Antibody variants against a Streptomyces ATP-binding protein

The target was an ATP-binding protein from Streptomyces, or possibly one domain of it. Its site was largely helical, with a cluster of arginines beside a hydrophobic patch.

Target sequence: MDTALATAPHTRPSTVHHPLPSGPQAAREARRITAWLLAVHPAACPHDTTEDILVIVSELTSNAIRHARPPYALTLSVEPGRAGIALSDASPALPRQHDARGPLATRGRGLEIIRALGAELFVSPAPLGKQVIAVVTWPEN

Starting antibody Fv: VH: QVQLVQSGAEVKKPGASVKVSCKASGYTSTNSLIHWVRQAPGQGLEWMGYINIYYGTTKYNEKFRGKATMTSDTSASTAYMELSSLRSDDTAVYYCARGEKFELDFAYWGQGTTVTVSS VL: DIVMTQSPSTLSASVGDRVTITCKASQDIDIDLAWYQQKPGKAPKLLISDGTTLQSGVPSRFSGSGSGTEFTLTISSLQPDDFATYFCQQTFSVVFTFGQGTKLEIK

In silico complex, binder last:
Amino acid sequence: MDTALATAPHTRPSTVHHPLPSGPQAAREARRITAWLLAVHPAACPHDTTEDILVIVSELTSNAIRHARPPYALTLSVEPGRAGIALSDASPALPRQHDARGPLATRGRGLEIIRALGAELFVSPAPLGKQVIAVVTWPEN
Amino acid sequence: QVQLVQSGAEVKKPGASVKVSCKASGYTSTNSLIHWVRQAPGQGLEWMGYINIYYGTTKYNEKFRGKATMTSDTSASTAYMELSSLRSDDTAVYYCARGEKFELDFAYWGQGTTVTVSS
Amino acid sequence: DIVMTQSPSTLSASVGDRVTITCKASQDIDIDLAWYQQKPGKAPKLLISDGTTLQSGVPSRFSGSGSGTEFTLTISSLQPDDFATYFCQQTFSVVFTFGQGTKLEIK
Repeated sequence: MDTALATAPHTRPSTVHHPLPSGPQAAREARRITAWLLAVHPAACPHDTTEDILVIVSELTSNAIRHARPPYALTLSVEPGRAGIALSDASPALPRQHDARGPLATRGRGLEIIRALGAELFVSPAPLGKQVIAVVTWPEN
Repeated sequence: QVQLVQSGAEVKKPGASVKVSCKASGYTSTNSLIHWVRQAPGQGLEWMGYINIYYGTTKYNEKFRGKATMTSDTSASTAYMELSSLRSDDTAVYYCARGEKFELDFAYWGQGTTVTVSS
Repeated sequence: DIVMTQSPSTLSASVGDRVTITCKASQDIDIDLAWYQQKPGKAPKLLISDGTTLQSGVPSRFSGSGSGTEFTLTISSLQPDDFATYFCQQTFSVVFTFGQGTKLEIK
């Protein structure tokens, strides 16, 4: 297959880093970019898993809008049988057990939904603040 | 300029098959999906599925699974859709369509290919 | 599948009229809705993305609004070039669906 003409940006694994608006449109934009990437990526992602990932990215982004400071950015990484969804914001990573409100990544109804869909959640420091990361896996052929 | 140019009109008998082509040309886009959309006479639009023209991966609307087979020729920047076991209710205009990078709606459309199935 | 229902099916109007076309979704689709215009014998043309975002080259008399389950396309002062069929499309699900169309006819 000759991919040189049209696929220079379509390398494996595909990773997309995309800034998000700071307003209520952020979750929708994150969801659209994610749906597009899952569609153009060569790794087969089952329909039900795709829908779960879209809920997860929406909940991650909405959680950041409600609880964290801009700027926001979405980082997506897709490979066979695995996707990573990272939401960056400018709020610092907080100690897990010692924050009276708790870390954004470990509390709240949106994050419970993400875990209920079978994703693993992580929080890590990032240059401007932190990332909240959801990892989704599925059986590959 | 992004262009999608489809093959010409086809007249077929019931039971035959037809293969419609869609050649993408112009500005190179990072959106590798070509969608197929059906419009029966006097009716609305139905999304049939898409193909990634560089990887050959497909997604079908379940209504058209088994009826439509999508393939591609990456070196020719061309998507194909084959319709099998044609019936009179397969008479329609078949469009190919493409979006911008990161977009799920269809900014670019082929001119349409009319397939007429009659005895 | 998400069912998109347009109303009215046919709308008769005069040049200069303000017209509104409605699209209802069978579930909440946020603002993930596109509007298309189609003239006889021609492919559809994308007018509006994401409920409200006008595409380049589309006249400003076209506007979109709505969220959730109900969306509208408004033409503020109808022109002769606007007599066409209009379709909505949801882009919320990866199984895309269109409304059945609204034919806008000259009165």

Numbering runs sequentially along each chain; H: and L: mark the antibody's heavy and light chains, and target residues have no prefix. Every structure and every verdict on binding was computed rather than measured.

At the start, the heavy chain covered Trp36, Ala39 and Val40 and reached Arg32, while the light chain faced Arg28 and Arg31. Each design was built on the best so far, the incumbent, and compared with it.

The first design modeled leucine in place of L:Ile31 and isoleucine in place of L:Val94, and predicted binding appeared unaffected. The leucine lay against Arg28 as its isomer had, and the larger L:Ile94 settled against Thr50. Elsewhere, H:Tyr55 lost its hydrogen bond to the His10 backbone. Neither swap was kept.

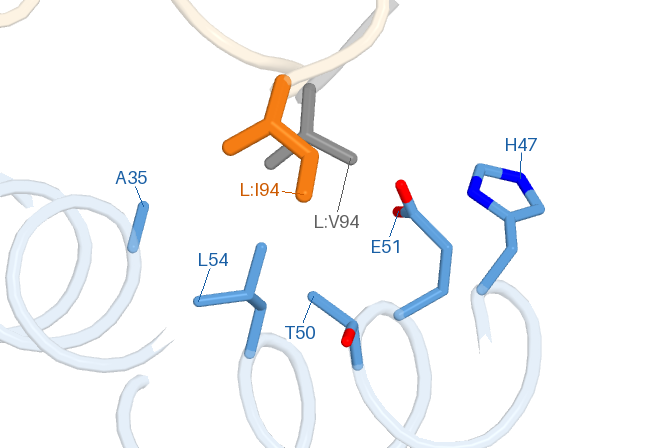
Isoleucine (orange) in place of L:Val94 (gray), with target residues including His47, Thr50 and Glu51 in blue. Here and below, any dashes link polar atoms that lie close in one sampled model; the description keeps to bonds found in a majority of the models.

With leucine in place of H:Thr57 and tryptophan in place of L:Asp30, predicted binding was diminished. The original residues had only grazed Pro42 and Arg28, respectively. The variant could not be placed reliably on the target, so its contacts offered no explanation.

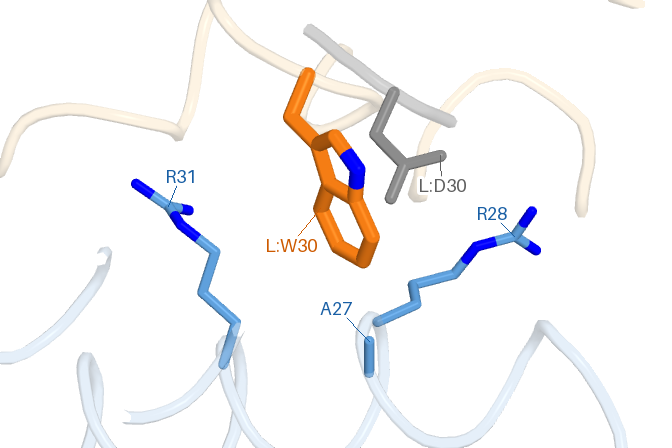
Tryptophan in place of L:Asp30, with Ala27, Arg28 and Arg31.

Lysine in place of H:Tyr54, with tyrosine in place of L:Phe92, gave a large predicted affinity loss. H:Tyr54 had lacked a steady partner, whereas L:Phe92 had rested on Arg31 and hydrogen-bonded to it through its own backbone. No dependable pose emerged, and neither swap could be singled out.

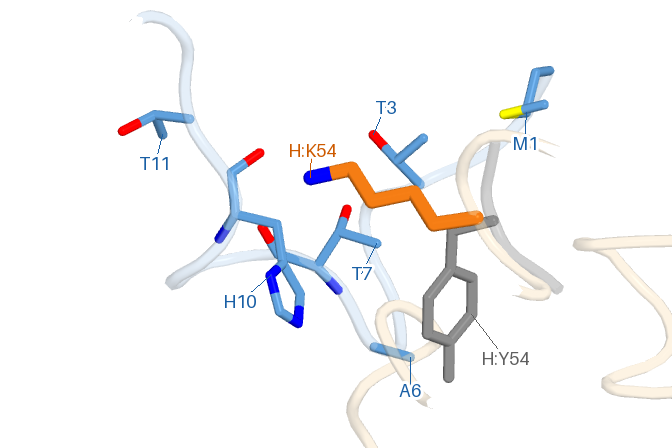
Lysine in place of H:Tyr54, laid onto the earlier pose, with Thr7, His10 and Thr11.

The next design paired tryptophan in place of H:Lys101 with tyrosine in place of L:Phe92, and was predicted to impair binding severely. The lysine had lain against Trp36, as its long hydrocarbon stem allows. Whether that contact or the Arg31 contacts survived was unclear, because the new pose was uncertain.

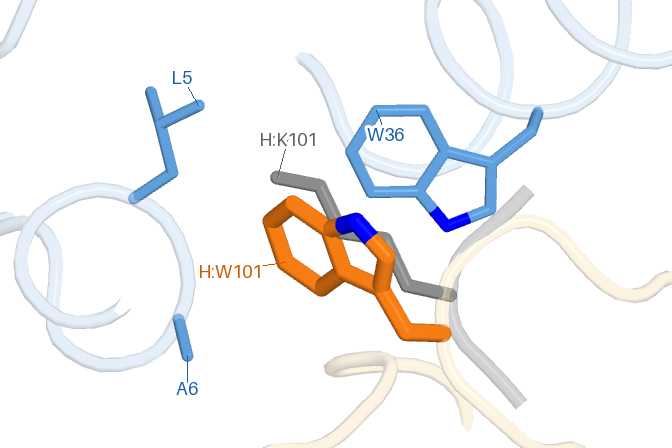
Tryptophan in place of H:Lys101, with Leu5, Ala6 and Trp36.

With phenylalanine in place of H:Leu104 and leucine in place of L:Ile31, predicted binding was greatly enhanced. H:Phe104 kept the contacts with Ala35 and Trp36 and added Ala39, while L:Leu31 stayed on Arg28. Some packing elsewhere, on His10, Val16 and Arg28, was lost. Because the light-chain swap had already appeared in a neutral pair, the likelier cause was the aromatic ring covering more of the hydrophobic helix face. This design became the incumbent.

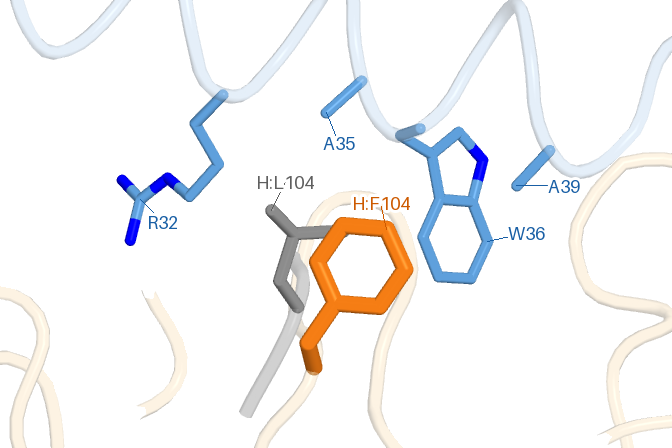
Phenylalanine in place of H:Leu104, with Arg32, Ala35, Trp36 and Ala39.

On this background, lysine in place of H:Tyr54 and tyrosine in place of L:Phe92 gave a large predicted affinity loss. The antibody sat differently: H:Lys54 formed salt bridges with Asp48 and Asp52, and L:Tyr92 left Arg31 to skim Thr106, Gly108 and Arg109. The new charge pairs apparently could not replace the original fit.

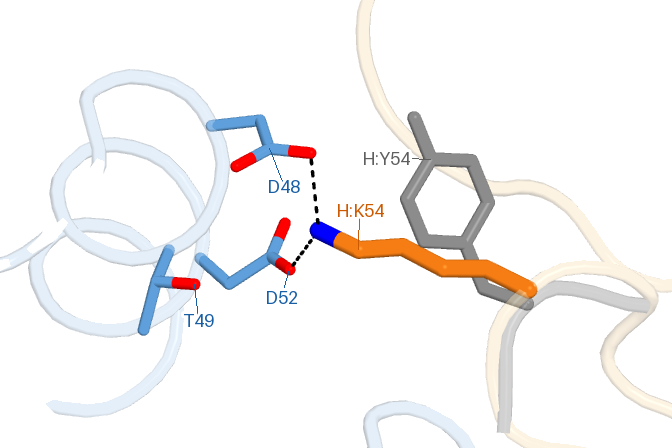
Lysine in place of H:Tyr54, with Asp48, Thr49 and Asp52, the old binder laid onto the new pose.

Modeling valine in place of H:Ser32 and glutamine in place of L:Phe92 predicted impaired binding. The valine pressed against Val40, which serine had only brushed, and the glutamine kept both contacts with Arg31. Those contacts did not explain the decline, though an amide may be a poorer partner for arginine than an aromatic ring.

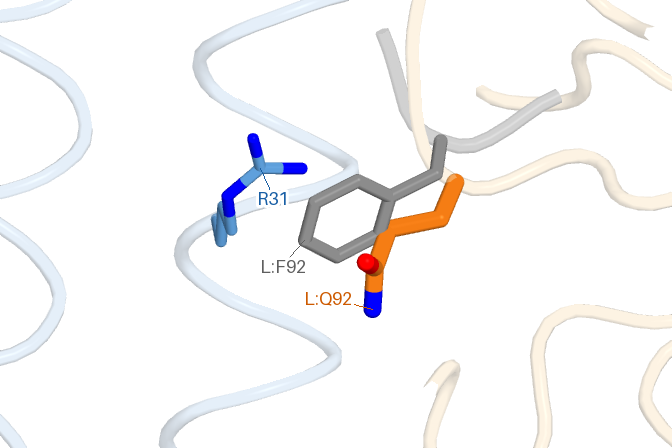
Glutamine in place of L:Phe92, with Arg31.

With lysine in place of H:Tyr54 and aspartate in place of L:Leu31, predicted binding was sharply diminished. The pose changed again, with H:Lys54 pairing with Asp48 and Asp52, and L:Asp31 had no lasting partner where leucine had met Arg28. The recurrence suggested that this lysine drew the antibody toward a poorer arrangement, although it was never tested alone.

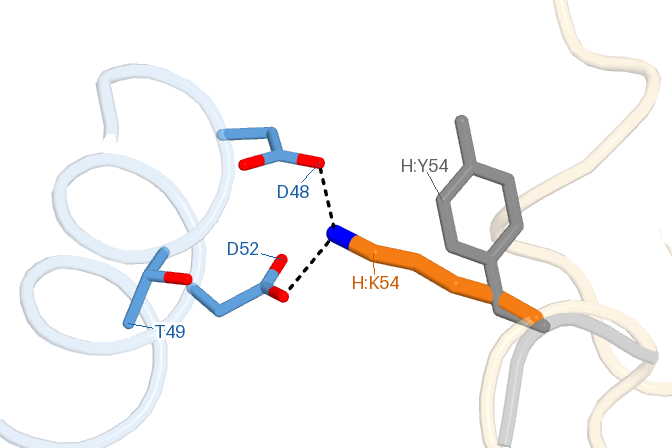
Lysine in place of H:Tyr54, with Asp48, Thr49 and Asp52, the old binder laid onto the new pose.

Methionine in place of H:Thr30, with glutamine in place of H:Glu103, gave a predicted affinity gain. H:Met30 only grazed Trp36, Leu37 and Val40, giving up a backbone hydrogen bond to Trp36. H:Gln103 traded a salt bridge with Arg32 for a hydrogen bond, and that arginine gained hydrogen bonds with L:Thr91 and the H:Phe102 backbone, plus packing from H:Phe104. A neutral partner may have let Arg32 settle better between the chains. Both swaps passed into the new incumbent.

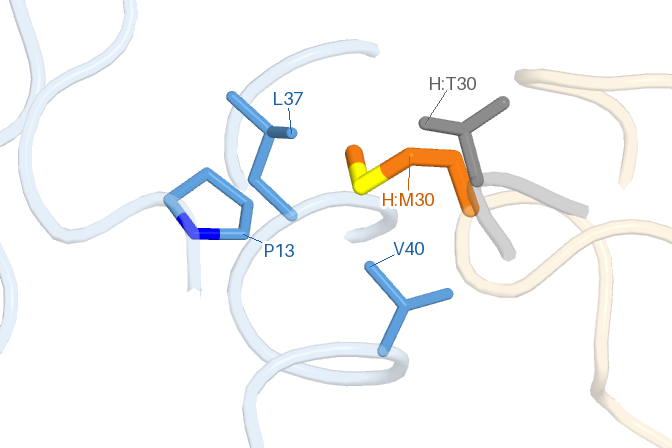
Methionine in place of H:Thr30, with Pro13, Leu37 and Val40.

The next design modeled histidine in place of H:Thr57 and glutamine in place of L:Thr91, and was expected to impair binding severely. The histidine stayed on Pro42, reached Ala43 and Ala44, and hydrogen-bonded to the His41 and Pro42 backbones. However, L:Gln91 lost the bond to Arg32, and H:Phe104 came away from Arg32 and Ala39. Gains at the rim seemed unable to offset losses at the center.

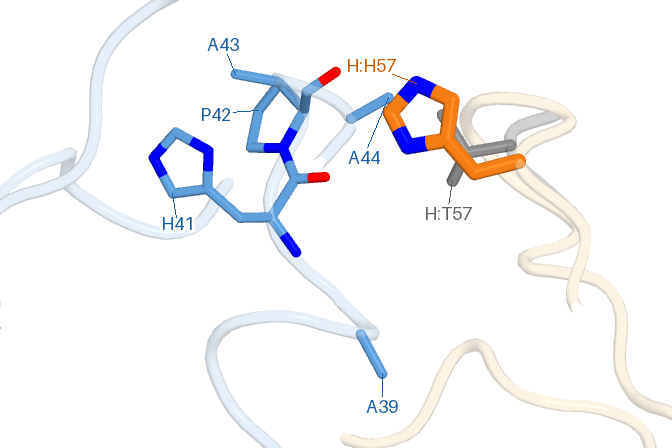
Histidine in place of H:Thr57, with His41, Pro42, Ala43 and Ala44.

With phenylalanine in place of H:Tyr55 and arginine in place of L:Ser93, predicted binding appeared unaffected. The ring kept Pro42 and added His10. Where serine had scarcely reached the target, L:Arg93 formed a salt bridge with Glu51 but sat near Arg31, so attraction and repulsion may have canceled. The incumbent stayed.

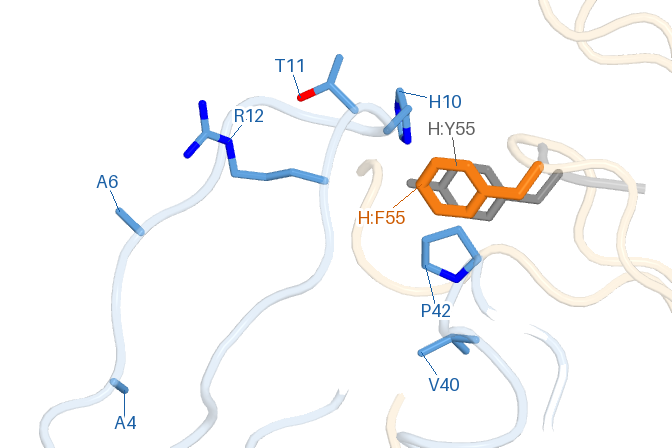
Phenylalanine in place of H:Tyr55, with His10, Val40 and Pro42.

Glycine in place of H:Phe102, with tyrosine in place of L:Phe92, gave a large predicted affinity loss. Glycine could not replace the ring that had lain against His18, Ile33 and Trp36, and Arg32 lost contacts with H:Phe104 and L:Asp32. Since L:Tyr92 kept its hold on Arg31 and added a hydrogen bond, the missing ring was a plausible cause, though the tyrosine may have contributed.

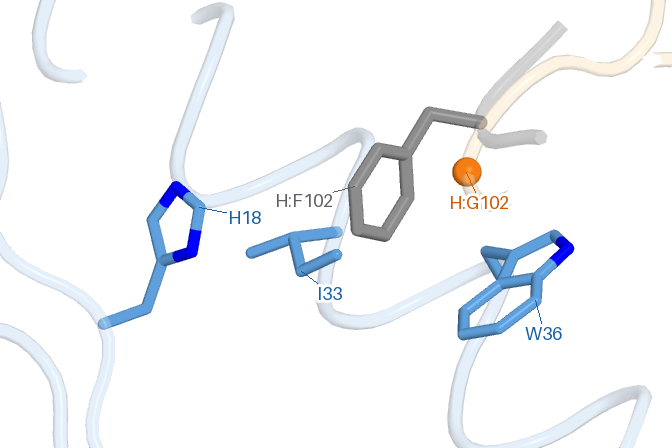
Glycine in place of H:Phe102, with His18, Ile33 and Trp36.

A design with proline in place of H:Asn52 and tyrosine in place of L:Phe92 was predicted to impair binding. Proline, which cannot donate a hydrogen bond, lost the link to the Val40 backbone. L:Tyr92 stayed on Arg31, but the antibody shifted, and contacts with Pro42, Ala39 and Arg32 lapsed elsewhere. The asparagine may have helped to hold the pose.

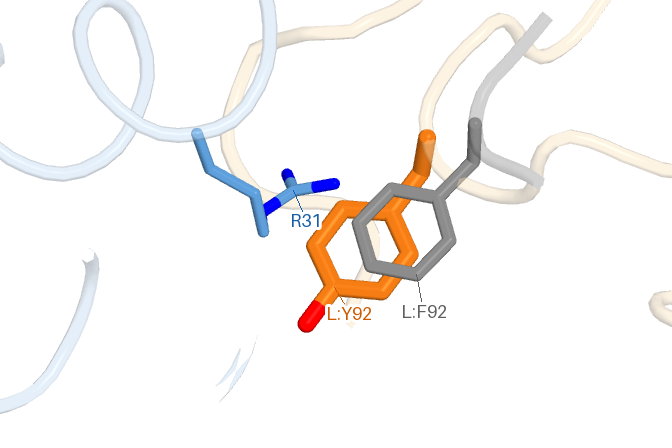
Tyrosine in place of L:Phe92, with Arg31.

With threonine back in place of H:Met30 and histidine in place of H:Gln103, predicted binding was about the same. The threonine, like the methionine, only skimmed Trp36 and Val40, and H:His103 kept the hydrogen bond to Arg32, although that arginine lost other contacts. This hinted that replacing H:Glu103 had mattered more than adding methionine. Neither swap was kept.

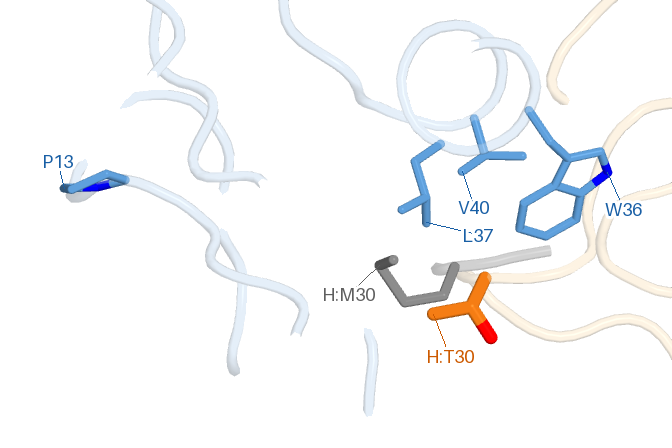
Threonine in place of H:Met30, with Trp36, Leu37 and Val40.

The best design overall carried H:Met30, H:Gln103, H:Phe104 and L:Leu31. It had a confidently modeled interface and was predicted to bind far better than the start.

Final antibody Fv: VH: QVQLVQSGAEVKKPGASVKVSCKASGYTSMNSLIHWVRQAPGQGLEWMGYINIYYGTTKYNEKFRGKATMTSDTSASTAYMELSSLRSDDTAVYYCARGEKFQFDFAYWGQGTTVTVSS VL: DIVMTQSPSTLSASVGDRVTITCKASQDIDLDLAWYQQKPGKAPKLLISDGTTLQSGVPSRFSGSGSGTEFTLTISSLQPDDFATYFCQQTFSVVFTFGQGTKLEIK

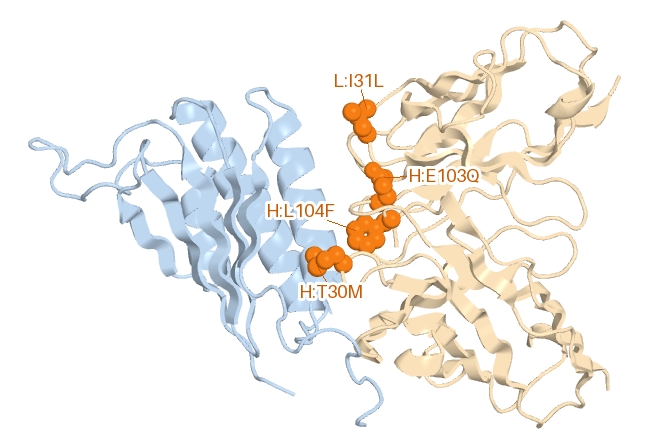
The final complex, with the target pale blue, the antibody pale orange and the side chains that differ from the start as orange spheres.

The predictions favored aromatic rings at H:102 and H:104 over the hydrophobic patch around Trp36, flanked by H:Leu33 on Ala39 and Val40 and by H:Asn52 bonding to the Val40 backbone. At the arginines, they favored neutral hydrogen-bonding residues at H:103 and L:91, with threonine preferred to glutamine at the latter, while L:Asp32 and L:Asp50 supplied the negative charge and L:Phe92 rested on Arg31. They disfavored every design that put lysine at H:54, stripped the ring from H:102, or replaced H:Asn52, H:Thr57 or L:Phe92, although the swaps always came in pairs, so each one's share remained an inference.